User: The target is an anti-sigma factor antagonist from an unclassified Kitasatospora.

Target sequence: MFNAHMGRVGPGVVVLALEGELDYHSVVQVDEALAAVQEDGPVNVLIADCAALDYCDSTGVSALIRCYTAVQGAGGSFRIAEIPANLGRMFEITGLSSLFTCHDTVAAALKDVAAQAGDGSDEAGAAVPSELTEEGQWR

Starting binder sequence: HKKSFSEKEKDSKKIARILLALFVLDEFMKYKKRNPGLSSKEFDRVIENFVARLEPFYDPKQLEKFKKYLKEQQ

Modelled complex:
Amino acid sequence: MFNAHMGRVGPGVVVLALEGELDYHSVVQVDEALAAVQEDGPVNVLIADCAALDYCDSTGVSALIRCYTAVQGAGGSFRIAEIPANLGRMFEITGLSSLFTCHDTVAAALKDVAAQAGDGSDEAGAAVPSELTEEGQWR
Amino acid sequence: HKKSFSEKEKDSKKIARILLALFVLDEFMKYKKRNPGLSSKEFDRVIENFVARLEPFYDPKQLEKFKKYLKEQQ
Repeated sequence: MFNAHMGRVGPGVVVLALEGELDYHSVVQVDEALAAVQEDGPVNVLIADCAALDYCDSTGVSALIRCYTAVQGAGGSFRIAEIPANLGRMFEITGLSSLFTCHDTVAAALKDVAAQAGDGSDEAGAAVPSELTEEGQWR
Repeated sequence: HKKSFSEKEKDSKKIARILLALFVLDEFMKYKKRNPGLSSKEFDRVIENFVARLEPFYDPKQLEKFKKYLKEQQ
């Protein structure tokens, strides 16, 4: 049994909760969930929450790469939280760990996202010379 | 943080290499299912044959990690 639950937790910030076994039979649910949320509105950050992920084979990993590619292609970023140890080993041997930004928890990922957005206070009184020194966002 | 054009090209190369590694892993698992009862020496030889496709793209340390992972699937 597999479930993919999407939830918007902020403007352009989406958490994808993966539950159960991500394999050949279930990857279509991830693809469909991502397509639906991108149709609904911008996805500037997608966080894949693996806390309840029981199994993930190479087909499942390919679906996660598709998520990365789709979000990056739209100008956003992809993050993974709570990777099971066996999946972390697969990431290491294939080199995928150098591509994905990984966090211990969803809360840690959200905190990092908020810190990057808040650090761009370039619009204070000197906004004209305040081209963004880091990733810029309008609030 | 947005990636530059040069960084996107590096990511595409990484993705292609990673997808090849995933393909090799998948084909190895299929082969193992179809060929139960291989001796340890036969298993090691099969691993070497499958991993050979990755040699141009991975350094020797990474290849040894990949081989070790496959041996653990016996």

Advisor: All structures and outcomes discussed here are a model's predictions, plausible but not verified by measurement.

User: In the binder's first helix, I15 packs against the target's Y68 and L99. What does I15S do?

Advisor: Predicted affinity decreases. S15 rests against target I65 instead, and the binder shifts. Its L19 gains contact with target S62 and I65, and its F66 with T94, but the hydrogen bonds from binder D11 to Y68 and from binder Q62 to the backbone of E92 and I93 are lost. A small polar serine probably cannot fill the hydrophobic space that isoleucine occupies. The starting design remains the parent.

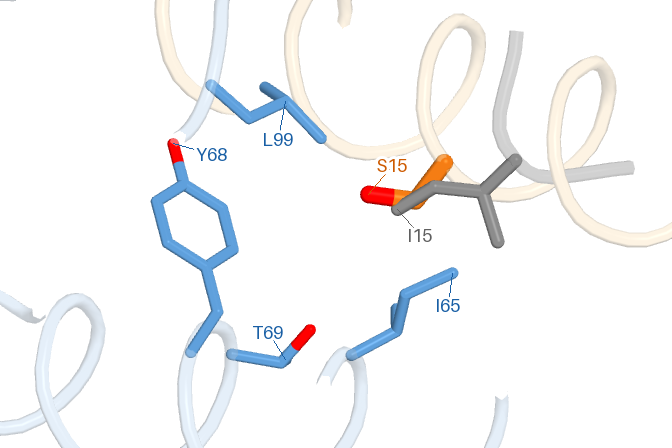
I15S is shown with target I65, Y68, T69 and L99, with the old side chain gray, the new one orange and the target's residues blue. Dashes in these pictures mark polar contacts in a single prediction; the text follows the consensus of the predictions, so the two can differ.

User: Binder K14, in the same helix, only grazes target S98. How does K14M fare?

Advisor: Predicted affinity is essentially unchanged. Methionine packs against target S98 and L99, while binder Y58 stops packing against T94. The gain and loss may offset each other, and the parent keeps K14.

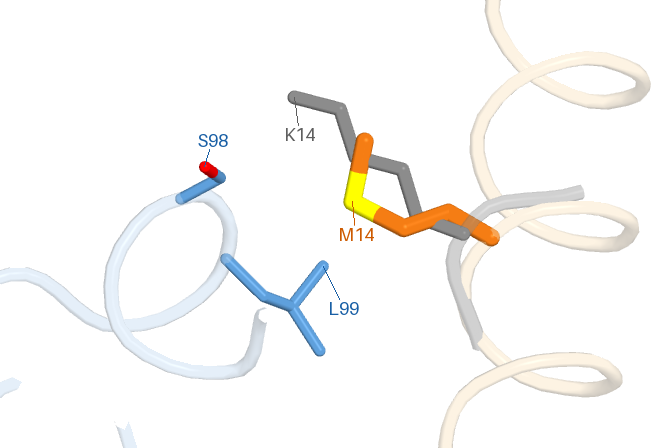
K14M is shown beside target S98 and L99.

User: Farther along that helix, D26 brushes target S58. What about D26Q?

Advisor: The change is computed to be neutral. Glutamine only skims target S58 and T59, and elsewhere binder K3 gains a hydrogen bond to Y68. Such light contact may explain why removing the charge matters little. The change is not kept.

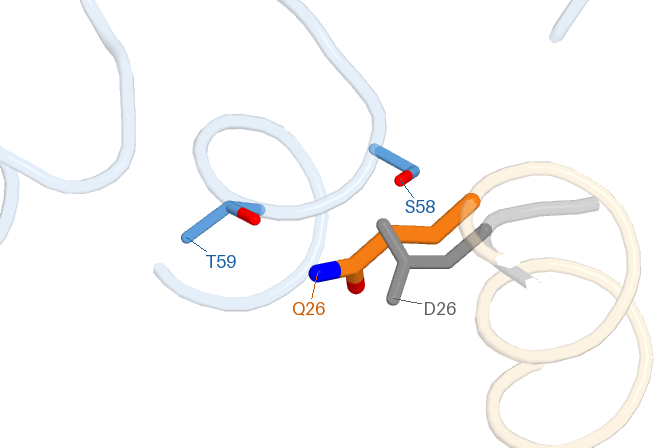
D26Q is shown near target S58 and T59.

User: E72, in the binder's third helix, forms a salt bridge with target R89. What happens with E72D?

Advisor: There is no appreciable difference in predicted affinity. Aspartate is shorter but still pairs with R89, so either acid appears to serve. The parent stays as it is.

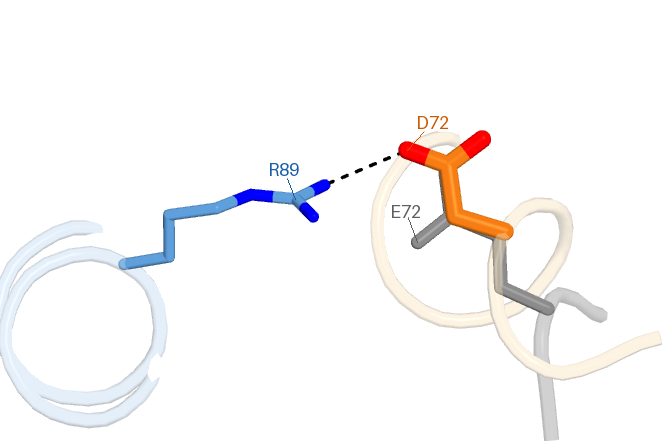
E72D is shown with target R89.

User: Consider D26E+Q62N+E72A. In the parent, D26 brushes target S58, Q62 in the third helix hydrogen-bonds to the backbone of target E92 and I93, and E72 pairs with R89.

Advisor: Together they leave predicted affinity about level. E26 packs against target S58 and hydrogen-bonds to it, but lies near the like charge of D57. N62 only grazes target W138, and A72 has no lasting contact. The binder also shifts: L19 meets target I65 and L22 meets T94, while I18 and Y58 lose their packing on T94. The backbone hydrogen bonds and salt bridge seem dispensable in this combination, though gains could be masking losses. None of these changes is kept.

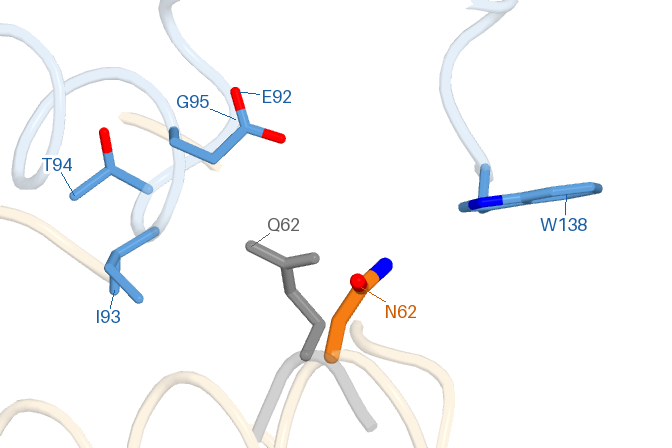
Q62N is shown with target E92, I93, T94, G95 and W138.

User: What about D11E+L25I+E72D? In the first helix, D11 hydrogen-bonds to target Y68 and L25 packs against M90, while E72 has its salt bridge to R89.

Advisor: This combination is computed to be favorable. E11 keeps the hydrogen bond and also packs against target Y68 and L99. I25 only lightly touches M90, I93 and T94, D72 has no steady partner here, and binder Y69 gains packing on M90. Glutamate's extra methylene may help it lie along the hydrophobic surface. E72D alone is neutral, which hints at the other changes, but neither is tested separately. This variant becomes the parent, with all three changes.

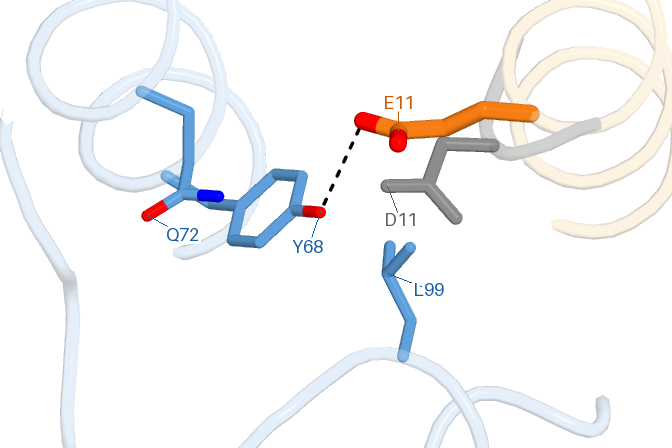
D11E is shown with target Y68, Q72 and L99.

User: In this parent, F66 in the third helix packs against target I93 and T94. What does F66Y give?

Advisor: Predicted affinity holds steady. Tyrosine packs against I93 only, while binder L22 picks up contact with T94. The ring probably does much the same job with a hydroxyl attached. F66 stays.

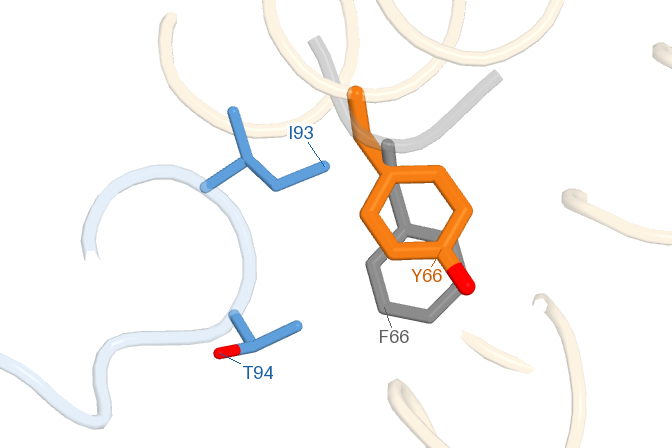
F66Y is shown with target I93 and T94.

User: I18, in the first helix, lies against target T94, G95 and L96. How does I18S compare?

Advisor: It is computed to make little difference. Serine still packs against L96 and adds a hydrogen bond to the backbone of T94, and binder L22 also reaches T94. These contacts may compensate for the lost hydrophobic bulk. The parent retains I18.

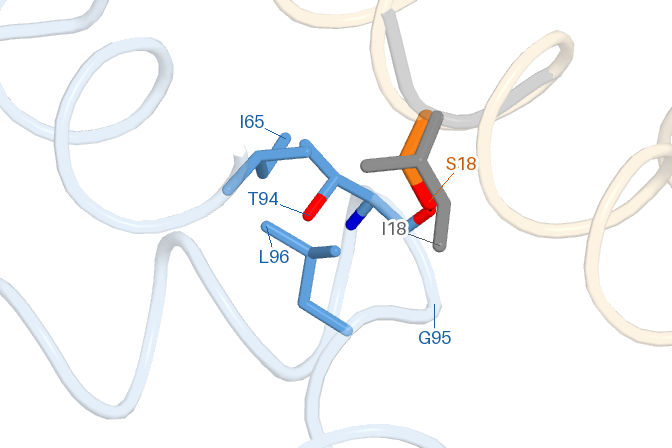
I18S is shown among target I65, T94, G95 and L96.

User: Back at F66, which rests on target I93 and T94, what does F66M do?

Advisor: Predicted affinity stays about the same. Methionine keeps the packing on I93 but not on T94, suggesting that an aromatic ring is not required here. The change is not adopted.

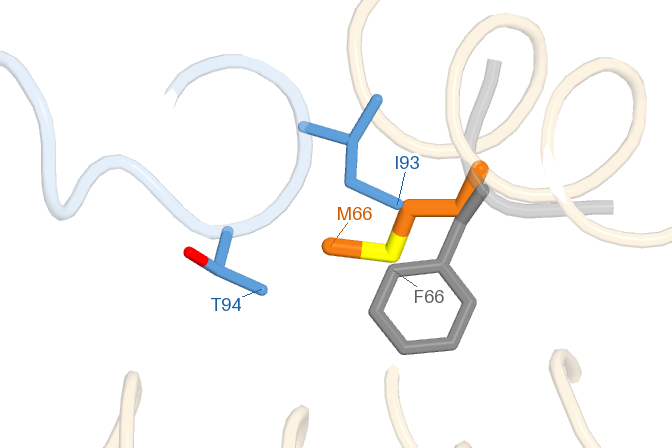
F66M is shown with target I93 and T94.

User: Its neighbor K65 forms a salt bridge with target E92 in the starting design, but in this parent only grazes I93. What about K65S?

Advisor: The computed effect is neutral. Serine grazes I93 as well, and with the salt bridge already absent there is probably little to lose. The parent keeps its lysine.

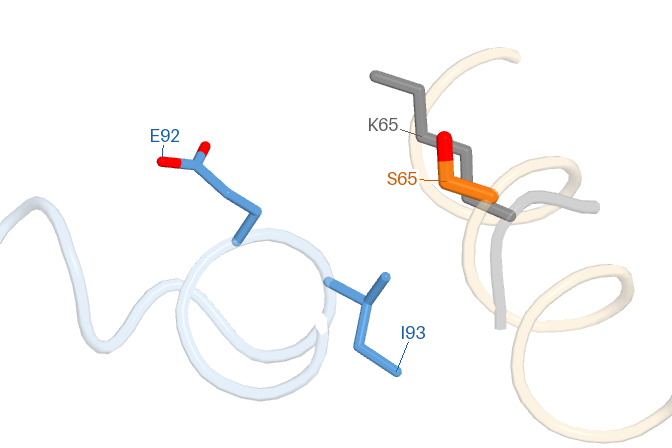
K65S is shown near target E92 and I93.

User: And F66L, again replacing the ring that packs against target I93 and T94?

Advisor: That change is computed to be unfavorable. Leucine packs against I93 and loses T94, but so do tyrosine and methionine with no predicted penalty, so the contacts do not explain the result. Leucine's branched shape might fit less well than a flat ring or a flexible chain. F66 remains.

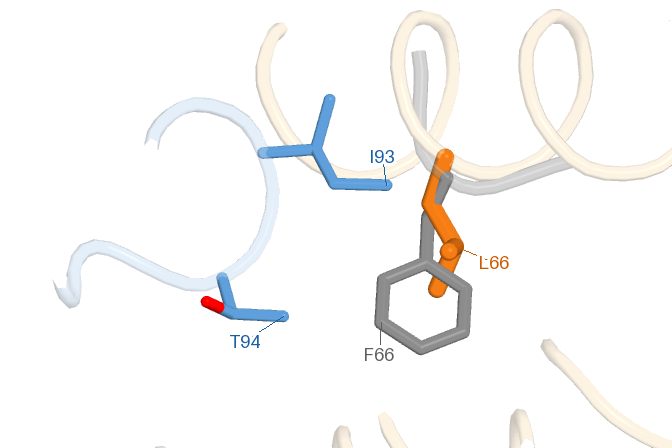
F66L is shown with target I93 and T94.

User: L22, in the first helix, packs against target S58, V61 and M90. What comes of L22A?

Advisor: Predicted affinity increases. Alanine keeps S58 and V61 and gives up M90. Other first-helix residues gain packing: I15 on target I65, I18 on L99 and L19 on S62, although binder Y58 loses its packing on T94. The smaller side chain probably lets the helix settle more closely against the target. L22A is carried forward in the new parent.

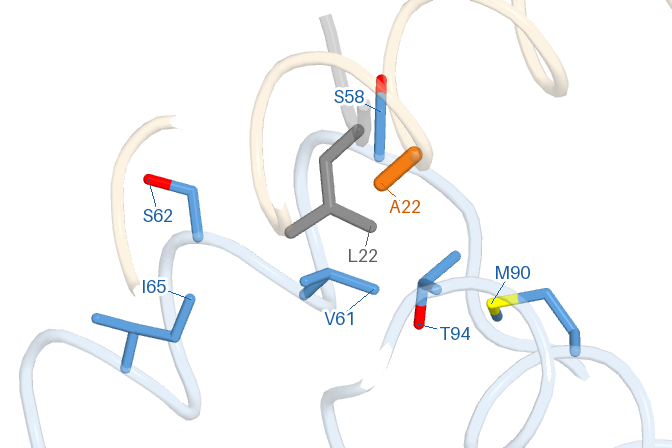
L22A is shown with target S58, V61, S62, I65, M90 and T94.

User: How does F23Q+K68W+Y69D fare? Binder F23, in the first helix, skims target S58. In the third helix, binder K68 skims R89, and Y69 packs against R89, M90 and I93.

Advisor: Predicted affinity decreases sharply. Q23 still skims S58, W68 finds no stable contact, and D69 keeps only I93. Replacing a broad aromatic ring with a short, charged side chain beside hydrophobic residues is the likeliest cause, but the other changes could contribute. The parent is unchanged.

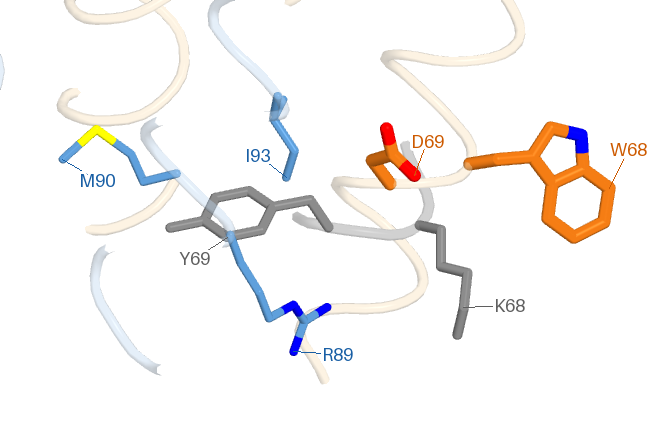
Y69D and K68W are shown with target R89, M90 and I93.

User: A16 sits in the first helix without a steady target contact. What does A16D do?

Advisor: Predicted affinity hardly moves. Aspartate makes no lasting contact either, so its charge probably stays clear of the interface. The change is not kept.

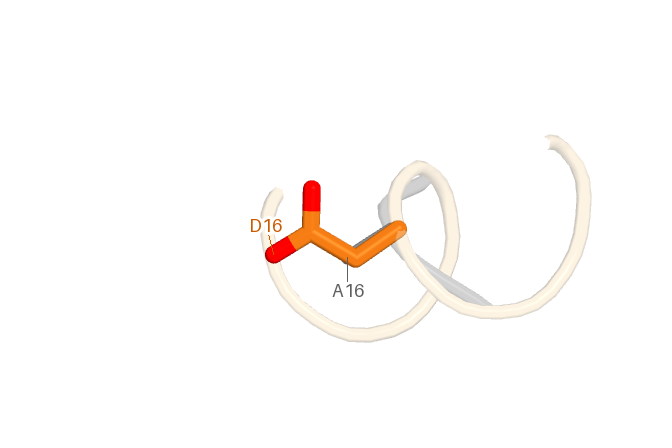
A16D is shown with no target residue close enough to draw.

User: K30, later in that helix, also lacks a stable target contact. What about K30R?

Advisor: This is computed to be neutral. Arginine preserves the positive charge and finds no partner on the target, which likely explains the result. K30 stays.

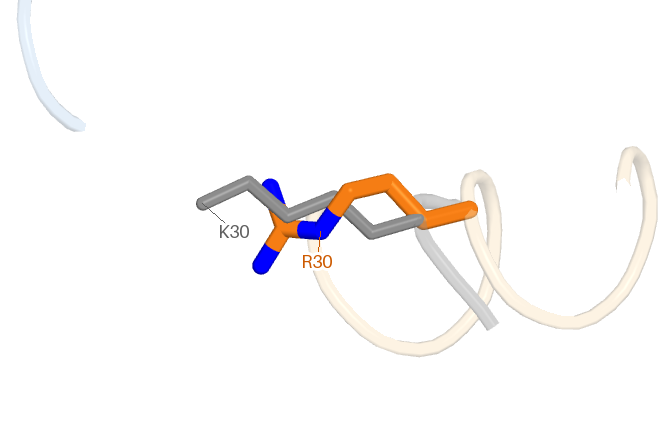
K30R is shown with no target residue near enough to appear.

User: Consider K10P+Q62D+F66M. In this parent, neither K10 in the first helix nor Q62 has a persistent target contact, and F66 packs against I93.

Advisor: The variant matches the parent in predicted affinity, more or less. P10 and D62 make no steady contact, and M66 keeps I93, consistent with F66M alone. Proline can disrupt a helix, but no net cost is computed in this combination. None of these changes is carried forward.

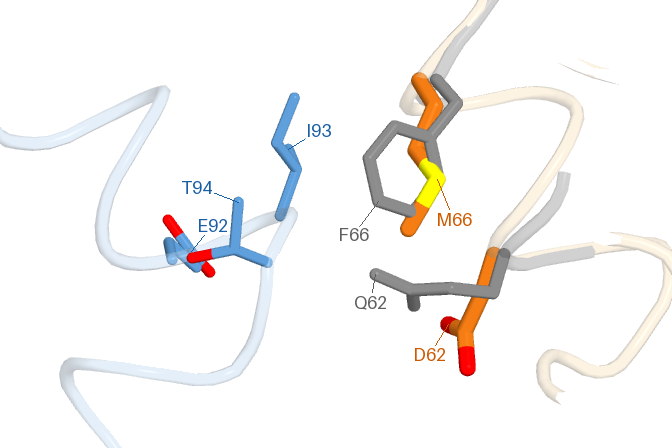
F66M and Q62D are shown with target E92, I93 and T94.

User: N35 lies in a binder loop and has no steady contact with the target. What happens with N35H?

Advisor: No meaningful change in affinity is predicted. Histidine does not engage the target either, probably because this position lies away from the interface. The parent keeps N35.

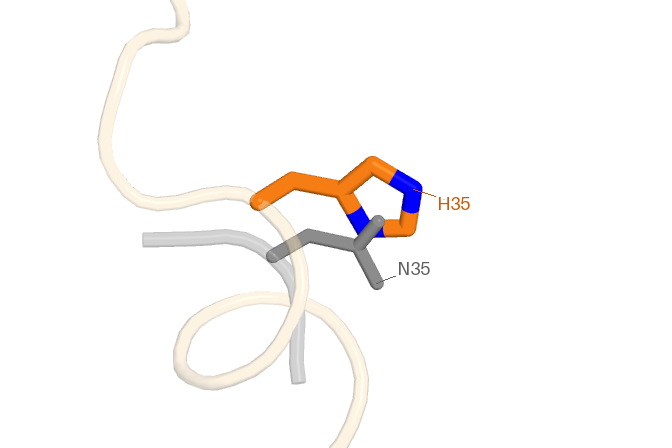
N35H is shown with no target residue within drawing range.

User: What about E11F+I18L+K65I? Binder E11 hydrogen-bonds to target Y68 and packs against it, I18 packs against T94, G95, L96 and L99, and K65 grazes I93.

Advisor: The set is computed to be unfavorable. F11 packs against target Y68, T69 and L99 but cannot form the hydrogen bond. L18 keeps its other partners but loses T94, and I65 of the binder still only grazes I93. Binder I25 gains packing on M90, but K14 loses its hydrogen bond to the S98 backbone and its packing on L99, and A22 loses V61. The added hydrophobic surface may not repay these losses, though no single change can be blamed. The parent stands.

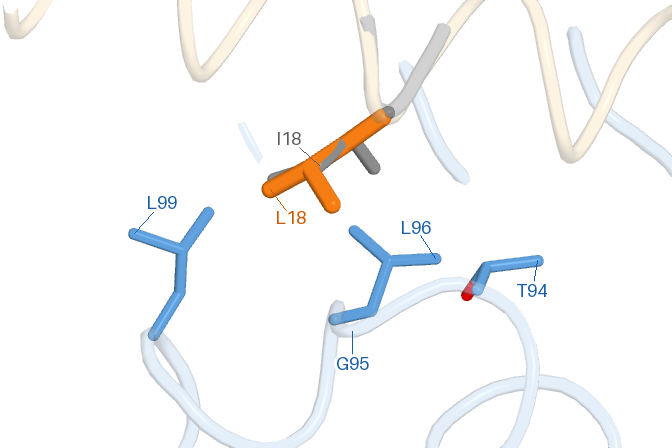
I18L is shown with target T94, G95, L96 and L99, with the old binder laid onto the new pose.

User: Which design is best overall?

Advisor: It is the one carrying D11E+L22A+L25I+E72D. Its predicted affinity is far higher than the starting design's, and its interface is modelled with confidence.

Final binder sequence: HKKSFSEKEKESKKIARILLAAFVIDEFMKYKKRNPGLSSKEFDRVIENFVARLEPFYDPKQLEKFKKYLKDQQ

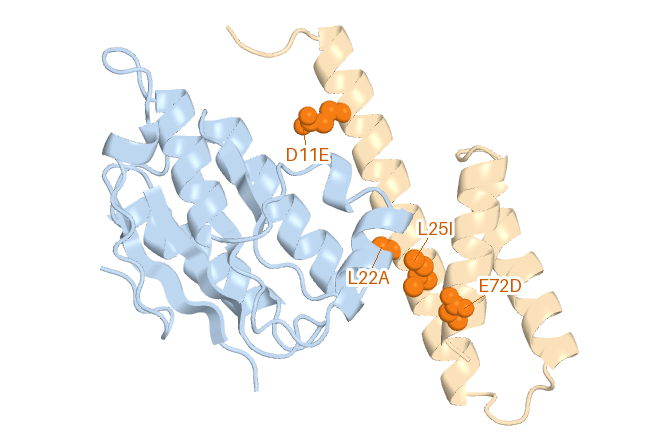
The whole final complex is shown with the target pale blue, the binder pale orange and the side chains that differ from the start as orange spheres.

User: What does this target want from a binder?

Advisor: The predictions favor a closely seated first helix with a hydrophobic face. Binder I15 covers target I65 and L99, I18 covers T94 through L96 and L99, L19 meets S62 and I65, and A21 meets T94. Position 22, against S58 and V61, is better small, as alanine. At one end, binder E11 hydrogen-bonds to target Y68, and K14 hydrogen-bonds to S98 and packs against L99. At the other, D26 hydrogen-bonds to S58 despite the nearby charge of D57.

On the third helix, the predictions favor keeping Y69 across target R89, M90 and I93, with phenylalanine, tyrosine or methionine at position 66 against I93. Binder D72 pairs with R89 in the final design, though that salt bridge may be optional. Binder positions 16, 30 and 35 tolerate the changes tried.

The predictions argue against serine at position 15, leucine at 22 or 66, and the combinations F23Q+K68W+Y69D and E11F+I18L+K65I. Overall, they favor a close fit with its hydrogen bonds intact over simply adding hydrophobic bulk.